# Sequence changes in a 90-residue minibinder against a Pseudomonas metal-binding protein

The target is a metal-binding protein from an unclassified Pseudomonas; the sequence shown may be one domain of it.

Target sequence: MDTVFLHPLSDKEMTRLDDLLFKYGSDKAIRTLSELDGFFVALVSSAEFIDPSDWLHVIGGRTQKLKREAEEEAFYALLMRYMNSVANDLFEACDAFEPLFVASPTSMQPLVMVEDWCSGYMRGVRLSGWSGIGAGLSKELAVIATHGLKEHQANVASMSVEQYNASIEAITEAMRSLYRHSLSLRTE

Starting design of the binder: RRPSSVPDGDDYYPARFLIPTPSGNIARVTVRLPEEDEDPDAAPEIKRSLEDRIEEIAEIVDEVVAENPDASDDELVRRVEAAVAAFLAA

Computed backbone of the complex, before any changes:
């Protein structure tokens, strides 16, 4: 595990991680960098430590079928390094942390797409068992859940461009508030 | 052979397009691109091919939007879907 804490991922390493998520992922597992970013932000924001053995199976849905031992080891190393970089970035500069959203493919007026990130975040919430969030922060979690859970898709579909774009900042601020709250619980 | 009007989620990659409309709303179009899992070691090539396909579709979407500034939201979606279907059938 010595290499887990060395350096943030390079652009080439992020591209490799994205390719490995595609290769090992499935519709039941995390398959995109945006989902992964949201997932790890939620895990890092948990007041309880979540052992890697508990979350790795959510990501590598096809690893058992493929049996690529050396590649799996490299994949897990990249995952651990990415999670550690998320943890470090949130700890050092939460107010500057930006969720890894992706743009819609259309180039004329591209909208930032938040759904993968929020879906990954809500999977991390479910895995970590965030049942104890204080009443003052349930609204923040609901902001992310609105875009991350299938049961809210009709509400999202009715949003104007203005409402949708406002949700980008609202999601980012909600994520930061949830992290700060969780950090305060861990120090108490 | 599966009917083209009844897609199977296992065999398709859902490419999502969020299209701002002149009315200030969002037209949401999902294009289901074929994704067969024949060789897992070809995953980087499959991913690149899907990305190239998505870029081609994005250009078509941009063109349809630019050519129809007065279309209603529903009409715009119909024209985008028709243009994409024609492209995919070619």
């Amino acid at each position: 595990m010595d290499t887990v804490f060395l350096h943030p991922l390079s652009d080439k390493e992020m591209t490799r991680l994205d390719d490995l998520l595609f290769k090992y992922g499935s519709d039941k597992a995390i398959r995109t960098l945006s989902e992964l970013d949201g997932f790890f932000v939620a895990l890092v924001s948990s007041a309880e430590f979540i052992d890697p053995s508990d979350w790795l199976h959510v990501i590598g849905g096809r690893t058992q079928k493929l049996k690529r031992e050396a590649e799996e080891e490299a994949f897990y190393a990249l995952l651990m390094r990415y999670m550690n970089s998320v943890a470090n970035d949130l700890f050092e500069a939460c107010d500057a942390f930006e969720p890894l959203f992706v743009a819609s493919p259309t180039s004329m007026q591209p909208l930032v797409m938040v759904e993968d990130w929020c879906s990954g975040y809500m999977r991390g919430v479910r895995l970590s068992g965030w049942s104890g969030i204080g009443a003052g922060l349930s609204k923040e979690l609901a902001v992310i859940a609105t875009h991350g859970l299938k049961e809210h898709q009709a509400n999202v579909a009715s949003m104007s461009v203005e409402q949708y774009n406002a949700s980008i900042e609202a999601i980012t601020e909600a994520m930061r508030s949830l992290y700060r709250h969780s950090l305060s619980l861990r120090t108490e | 052979r599966r009917p083209s009007s009844v897609p199977d989620g296992d065999d398709y990659y859902p490419a999502r397009f969020l299209i701002p409309t002149p009315s200030g709303n969002i037209a949401r179009v999902t294009v289901r691109l074929p994704e067969e899992d024949e060789d897992p070691d070809a995953a980087p090539e499959i991913k690149r091919s899907l990305e190239d396909r998505i870029e081609e579709i994005a250009e078509i979407v941009d063109e349809v939007v630019a050519e129809n500034p007065d279309a209603s939201d529903d009409e715009l979606v119909r024209r985008v879907e028709a243009a994409v279907a024609a492209f995919l059938a070619a």

Structures and outcomes alike are computed, not measured: the effect of each sequence change is inferred from how a structure prediction model scores the interface.

## 1. L18K/G24S/K47M/A66D

The predicted outcome of L18K/G24S/K47M/A66D is a large loss of binding to the target, so the starting design remains the parent sequence. In it, Leu18 on the first strand packs on the target's Leu111, Met113 and Tyr164, and Gly24 on the second strand shares a backbone hydrogen bond with Val161. Lys47 on the helix pairs with Asp18 and Asp19; Ala66 has no steady contact. The variant has no reliable modelled pose. A likely factor is charge: Lys18 enters a largely nonpolar patch, while Met47 cannot pair with the aspartates.

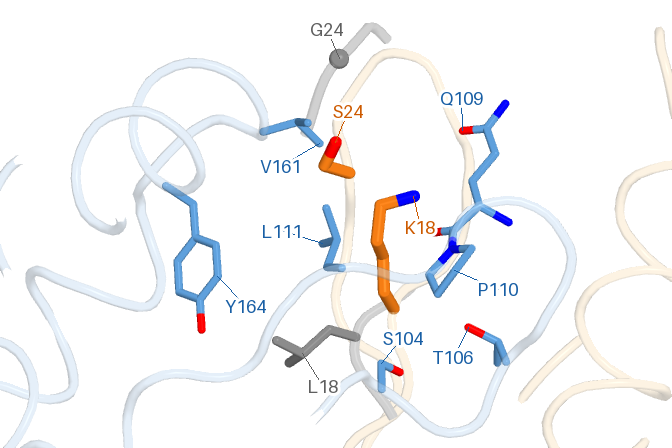
Close-up of L18K and G24S, laid onto the earlier design's pose, with old side chains in gray, new ones in orange and target residues, including Leu111, Val161 and Tyr164, in blue. Only one of the repeated predictions is pictured each time, with dashes for its possible hydrogen bonds; the discussion ignores those that don't recur across predictions.

## 2. P20L/I26F/I46V/K47N

Judged against the parent sequence, P20L/I26F/I46V/K47N is predicted to confer much diminished binding, and it is not carried forward. Pro20 packs on the target's Gln109 and Leu111, Ile26 on a pocket of Leu111, Ser160, Val161 and Tyr164, and Ile46 on Phe22. The model gives no dependable arrangement for the replacements. Asn47 is polar but uncharged, so losing the salt bridges to Asp18 and Asp19 probably contributes; the separate effects of the other three mutations cannot be read.

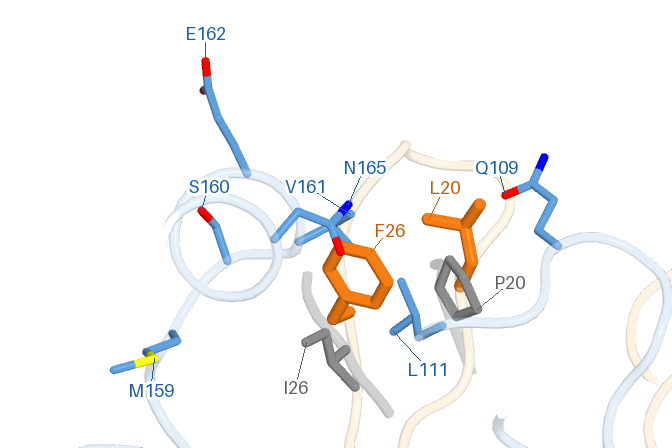
Close-up of I26F and P20L, laid onto the earlier design's pose, with target residues including Gln109, Leu111, Ser160 and Val161.

## 3. R16M/I19T

For variant R16M/I19T, the predicted affinity shows a large loss, and the parent sequence stands. Both residues lie on the first strand and make only light contact: Arg16 grazes the target's Ser104, Pro105 and Met113, and Ile19 touches Thr106. Met16 removes a positive charge and Thr19 shortens a nonpolar side chain, but the variant's pose is too uncertain to interpret. Such slight contacts do not explain so large a drop.

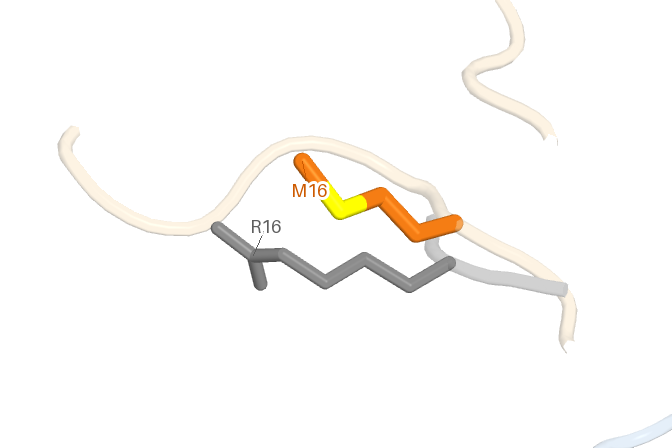
Close-up of R16M, laid onto the earlier design's pose, with no target residue close enough to be drawn.

## 4. F17E/E35I/D41N/K47G

The F17E/E35I/D41N/K47G variant is predicted to be a severely impaired binder, and none of its mutations is kept. In the parent sequence, Phe17 packs on the target's Pro105. Two loop acids form salt bridges, Glu35 with Arg31 and Asp41 with Lys23 and Arg68, while Lys47 pairs with Asp18 and Asp19. No trustworthy pose emerges for the variant. The shared theme is charge: three residues that complement the target's charges become neutral, which plausibly weakens the interface.

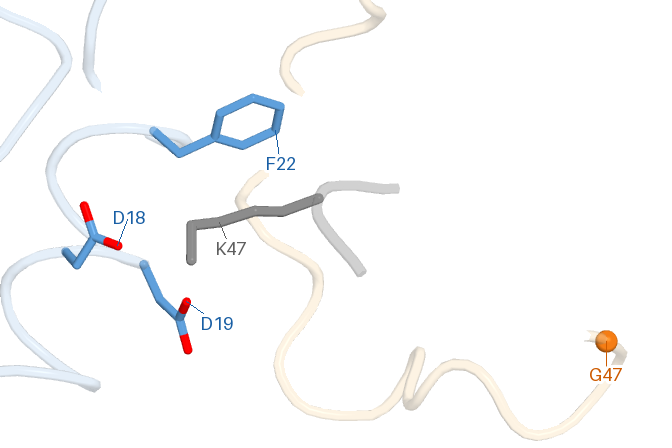
Close-up of K47G, laid onto the earlier design's pose, with the target's Asp18, Asp19 and Phe22.

## 5. R16K/F17K

The affinity predicted for R16K/F17K trails that of the parent sequence by a wide margin, so the parent is unchanged. Lys16 preserves the positive charge of Arg16, which makes only slight contact with the target. The sharper change is at position 17, where an aromatic ring resting on Pro105 gives way to a charged chain. That swap suits a nonpolar contact poorly and may account for much of the loss, although the variant's pose is unresolved.

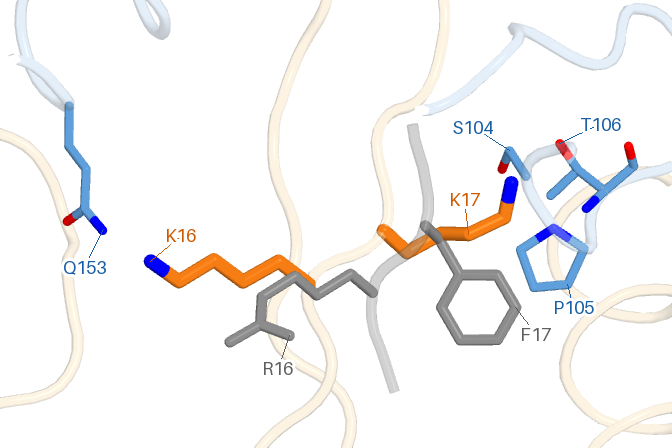
Close-up of F17K and R16K, laid onto the earlier design's pose, with the target's Ser104, Pro105, Thr106 and Gln153.

## 6. F17I/D37L/A43I/L50V

The predicted outcome of F17I/D37L/A43I/L50V is a large loss of binding to the target; the parent sequence is retained. Here the new contacts are visible. Ile17 still packs on the target's Pro105, and Ile43 reaches Phe22 as well as Lys23. Leu37 loses Asp37's light touch on Arg62, and Val50 no longer meets Phe22. The pose shifts: Arg48 gains a salt bridge with Asp19, but Arg28 loses its hydrogen bond to the backbone of Val156. The smaller Val50 may leave Phe22 less well covered, though the shift obscures any single cause.

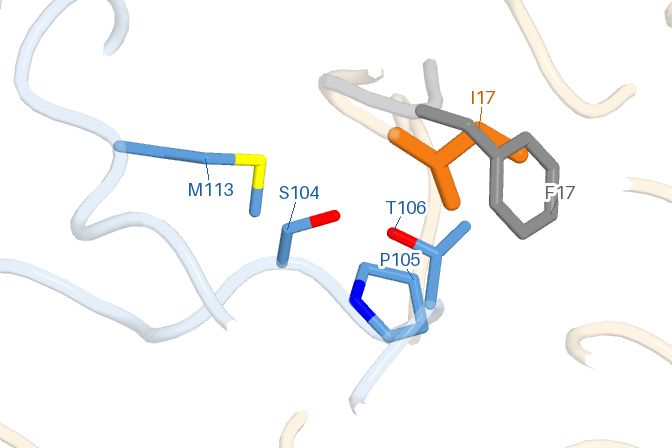
Close-up of F17I, with the target's Ser104, Pro105, Thr106 and Met113.

## 7. D41G/L50Q

Judged against the parent sequence, D41G/L50Q is predicted to confer no real change in binding, and the parent is kept. Gly41 gives up the loop salt bridges to the target's Lys23 and Arg68, and Gln50 loses Leu50's packing on Phe22. Elsewhere, Leu18 gains Pro110, while Ile19 and Pro20 gain Met108; Leu18 and Pro20 both lose Leu111. The new nonpolar contacts on the first strand possibly offset what the loop and helix lose.

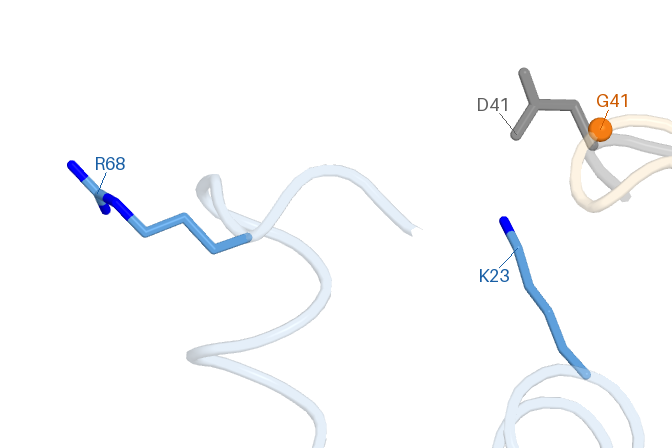
Close-up of D41G, with the target's Lys23 and Arg68.

## 8. L18Y/R28Q/E35Q/A43M

For variant L18Y/R28Q/E35Q/A43M, the predicted affinity shows a large loss, and the parent sequence is untouched. On the second strand, Arg28 forms a salt bridge with the target's Glu115 and packs on Val156 and Ala157. In the loop, Glu35 pairs with Arg31. Gln at either position stays polar but lacks the charge, a reasonable partial explanation. Tyr18 also brings a polar hydroxyl to a mostly nonpolar patch, and Met43 enlarges a small contact with Lys23; without a settled pose, their shares are unknown.

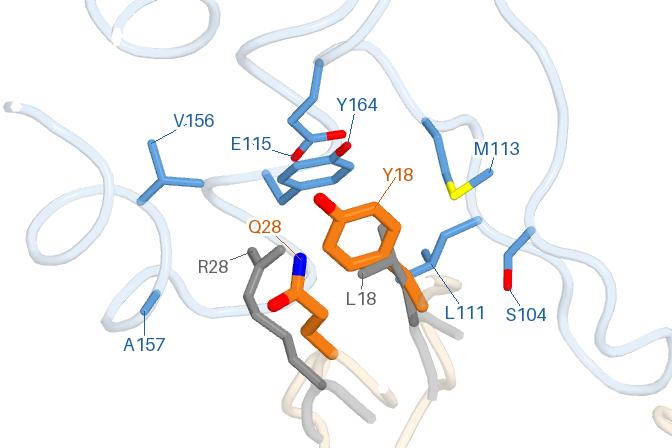
Close-up of L18Y and R28Q, laid onto the earlier design's pose, with target residues including Leu111, Met113, Glu115 and Val156.

## 9. I26M/D37S

The I26M/D37S variant is predicted to be a severely impaired binder, and neither mutation is carried forward. Ile26 sits on the second strand against the target's Leu111, Ser160, Val161 and Tyr164; Met26 is also nonpolar, but longer and more flexible. In the loop, Ser37 replaces an acid that only brushes Arg62. The model is unsure how the variant sits, and the parent's contacts do not explain the size of the loss.

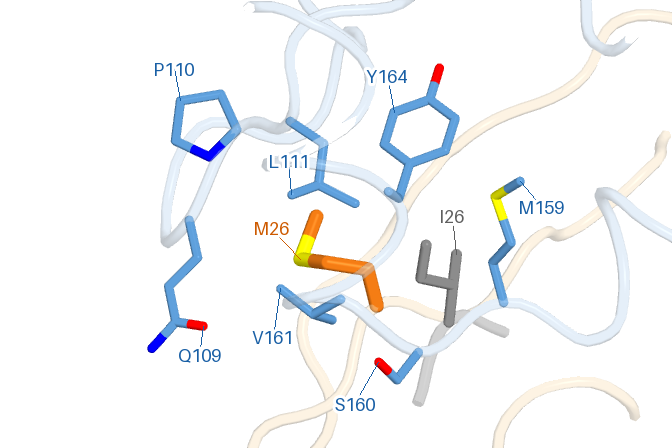
Close-up of I26M, laid onto the earlier design's pose, with target residues including Pro110, Leu111, Val161 and Tyr164.

## 10. A43F/K47W

The affinity predicted for A43F/K47W trails that of the parent sequence by a plain margin, so the parent remains. Both residues are on the helix. Phe43 adds contacts with the target's Asp19 and Phe22 to the existing one with Lys23. Trp47 keeps Phe22 but loses the packing and salt bridges at Asp18 and Asp19. Asp41 also loses its salt bridge to Lys23, and Ile46 its contact with Phe22. The extra aromatic surface apparently does not repay the lost charge pairing.

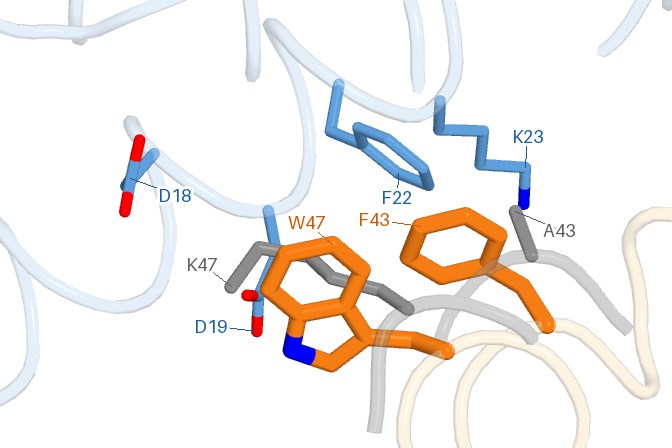
Close-up of K47W and A43F, with the target's Asp18, Asp19, Phe22 and Lys23.

## 11. G24Q/D37T/K47Y/A58L

The predicted outcome of G24Q/D37T/K47Y/A58L is a large loss of binding to the target, and the parent sequence stays in place. Gly24 makes a backbone hydrogen bond with the target's Val161, Asp37 grazes Arg62, and Ala58 on the helix packs on Pro105. Tyr47 is aromatic but cannot replace Lys47's positive charge beside Asp18 and Asp19, a probable contributor. The larger Gln24 and Leu58 may also fit badly, but the uncertain pose leaves this open.

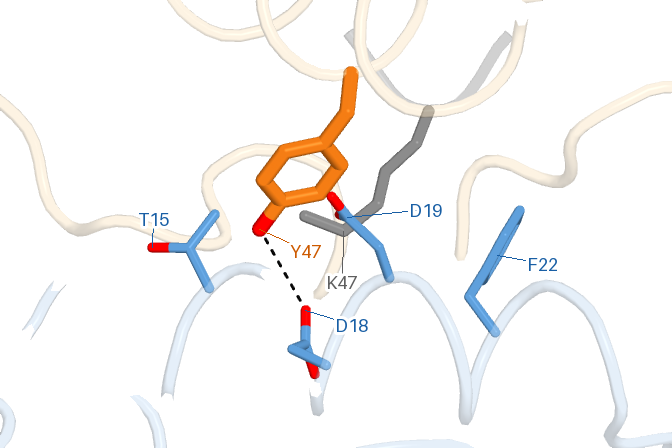
Close-up of K47Y, with the target's Thr15, Asp18, Asp19 and Phe22.

## 12. S5I/I46V

Judged against the parent sequence, S5I/I46V is predicted to confer improved binding to the target, and it becomes the new parent. Residue 5, in the N-terminal loop, has no steady target contact before or after. Val46 on the helix still packs on the target's Phe22. On the strands, Leu18 and Ile26 gain Pro110 and Pro20 gains Met108, while Leu18 and Pro20 lose Leu111. The gain may reflect this rearranged nonpolar packing; neither mutation can be credited alone.

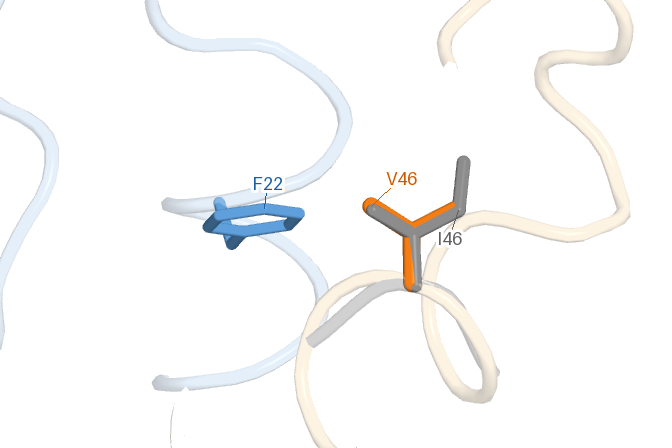
Close-up of I46V, with the target's Phe22.

## 13. I26V/D41E/A43V/D62N

For variant I26V/D41E/A43V/D62N, the predicted affinity shows a large loss, and the parent from step 12 is retained. Its Ile26 packs on the target's Pro110, Ser160, Val161 and Tyr164, and its Asp62 on the helix hydrogen-bonds to Ser107. Glu41 keeps the acid that pairs with Lys23 and Arg68, Val26 stays nonpolar, and Asn62 stays polar without the charge. The changes look modest, the pose is unclear, and the contacts do not explain the scale of the loss.

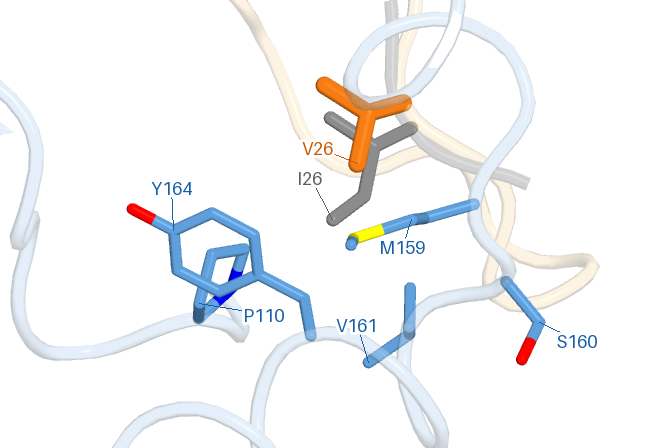
Close-up of I26V, laid onto the earlier design's pose, with the target's Pro110, Met159, Ser160, Val161 and Tyr164.

## 14. P3R/I26V/R28H/V61I

The P3R/I26V/R28H/V61I variant is predicted to be an improved binder, and all four mutations join the parent sequence. Arg3 makes no steady contact. Val26 keeps the target's Pro110 and Val161 but drops Ser160 and Tyr164. Arg28, which only grazes Gln153 in the step 12 parent, becomes His28, packed on Val156. Ile61 still meets Thr106 from the helix. Arg16 now packs on Met113 and Glu115, where opposite charges may help. The gain belongs to the set, not to any one mutation.

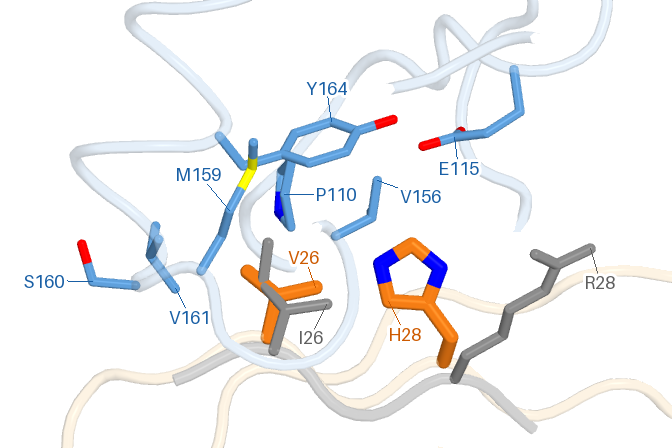
Close-up of I26V and R28H, with target residues including Pro110, Glu115, Val156 and Val161.

## 15. L18R/P44E/V46R/V65T

The affinity predicted for L18R/P44E/V46R/V65T trails that of the parent sequence by a wide margin; the step 14 parent stands. Leu18 packs on the target's Pro110, Met113 and Tyr164, Val46 on Phe22, and Val65, near the end of the helix, on Met108. Pro44 has no steady contact. Two arginines replace nonpolar side chains at nonpolar or aromatic contacts, a likely reason for the loss, though the model commits to no pose.

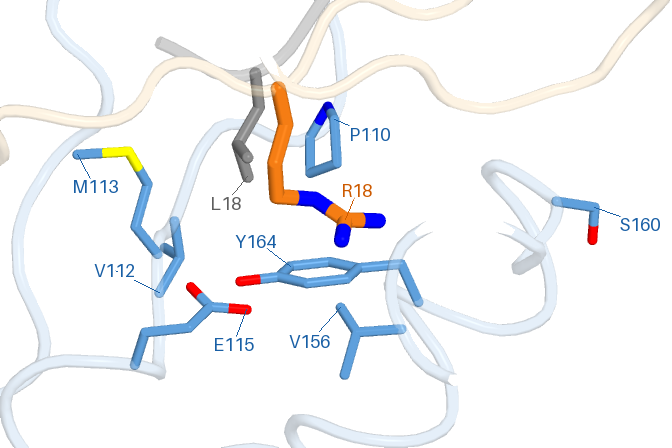
Close-up of L18R, laid onto the earlier design's pose, with target residues including Pro110, Met113, Glu115 and Tyr164.

## 16. Y13T/L18H/H28R/K47G

The predicted outcome of Y13T/L18H/H28R/K47G is a large loss of binding to the target, and the parent sequence is unchanged. Tyr13 packs on the target's Phe22, an aromatic contact that Thr cannot reproduce. His18 puts a polar ring in a nonpolar site, Arg28 reverses an earlier mutation, and Gly47 removes the partner of Asp18 and Asp19. Losing both aromatic and charged contacts plausibly weakens binding, but the unresolved pose prevents any division of blame.

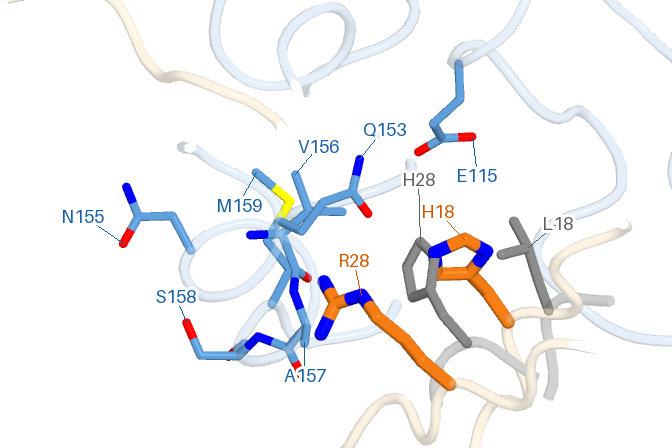
Close-up of L18H and H28R, laid onto the earlier design's pose, with target residues including Glu115, Gln153, Val156 and Met159.

## 17. R16Q/L50M/A58N/D62I

Judged against the parent sequence, R16Q/L50M/A58N/D62I is predicted to confer much diminished binding, and nothing is carried forward. Arg16 packs on the target's Met113 and Glu115, Leu50 on Phe22, and Ala58 on Pro105 and Thr106. Asp62 hydrogen-bonds to both the side chain and the backbone of Ser107. Ile62 has no polar group to make those bonds, which probably matters, but the variant's pose is not well defined.

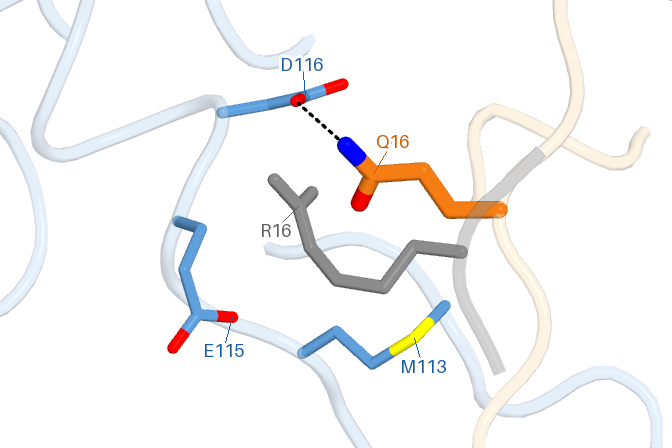
Close-up of R16Q, with the target's Met113, Glu115 and Asp116.

## 18. N25H/H28D/K47Y/I54A

For variant N25H/H28D/K47Y/I54A, the predicted affinity shows a large loss, and the parent sequence remains that of step 14. His25 gains packing on the target's Met159, but Asp28 loses Val156 and Ala54 loses Pro105. Tyr47 keeps Phe22 without the salt bridges to Asp18 and Asp19. The pose shifts, and Arg16 drops Met113 and Glu115. The new contact at Met159 seems too little to offset the lost charge pairing and packing.

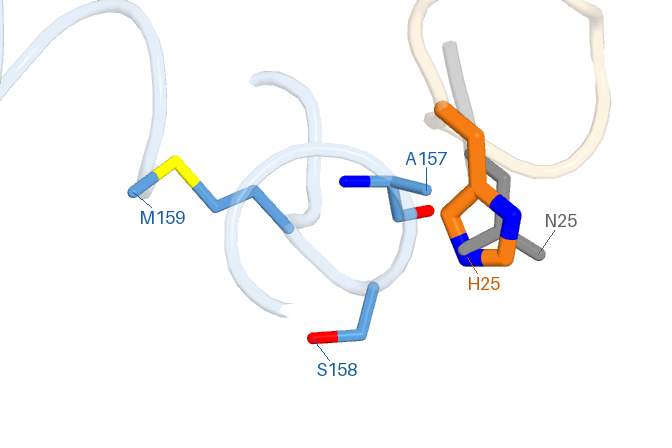
Close-up of N25H, with the old binder laid onto the new pose and the target's Ala157, Ser158 and Met159.

## Final design

The best design is the step 14 sequence, which combines S5I/I46V with P3R/I26V/R28H/V61I. It is predicted to bind far better than the starting design, with a confidently modelled interface.

Final design of the binder: RRRSIVPDGDDYYPARFLIPTPSGNVAHVTVRLPEEDEDPDAAPEVKRSLEDRIEEIAEIIDEVVAENPDASDDELVRRVEAAVAAFLAA

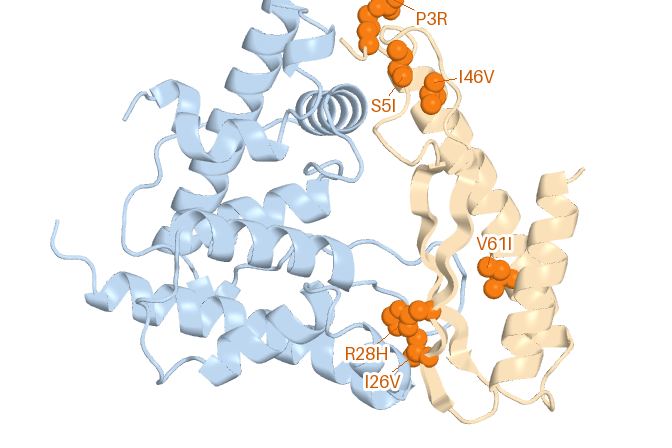
The whole final complex, with the target in pale blue, the binder in pale orange and the side chains that differ from the start as orange spheres.

## What this target wants from a binder

The predictions favor a binder that matches charge on one side of the interface and stays nonpolar on the other. Lys47 is the clearest case: it faces the target's Asp18 and Asp19, and every variant with Met, Asn, Gly, Trp or Tyr there is predicted to lose, always alongside other mutations. Asp62, near Ser107, likewise appears to need its acid. Asp41 is less certain, since Gly41 is tolerated in one pairing.

Position 18 favors a nonpolar side chain such as Leu against Pro110, Met113 and Tyr164; Lys, Arg, His and Tyr all appear in losing sets. Phe17 suits Pro105, and Tyr13 suits Phe22. Position 26 accepts Ile or Val, though Val appears in both a winning and a losing set. Val46 serves well against Phe22 in the final design, where Arg appears in a losing set. Leu50 also meets Phe22, but Gln50 is tolerated once.

His28 belongs to the best set, yet its own contribution is not isolated. Gly24 is best left alone, as both larger replacements occur in losing variants. Larger side chains at Ala43 are also best avoided, even when they add contacts. Overall, the predictions advise against placing charge in the nonpolar patch, neutralizing Lys47, or trading charge pairs for aromatic bulk.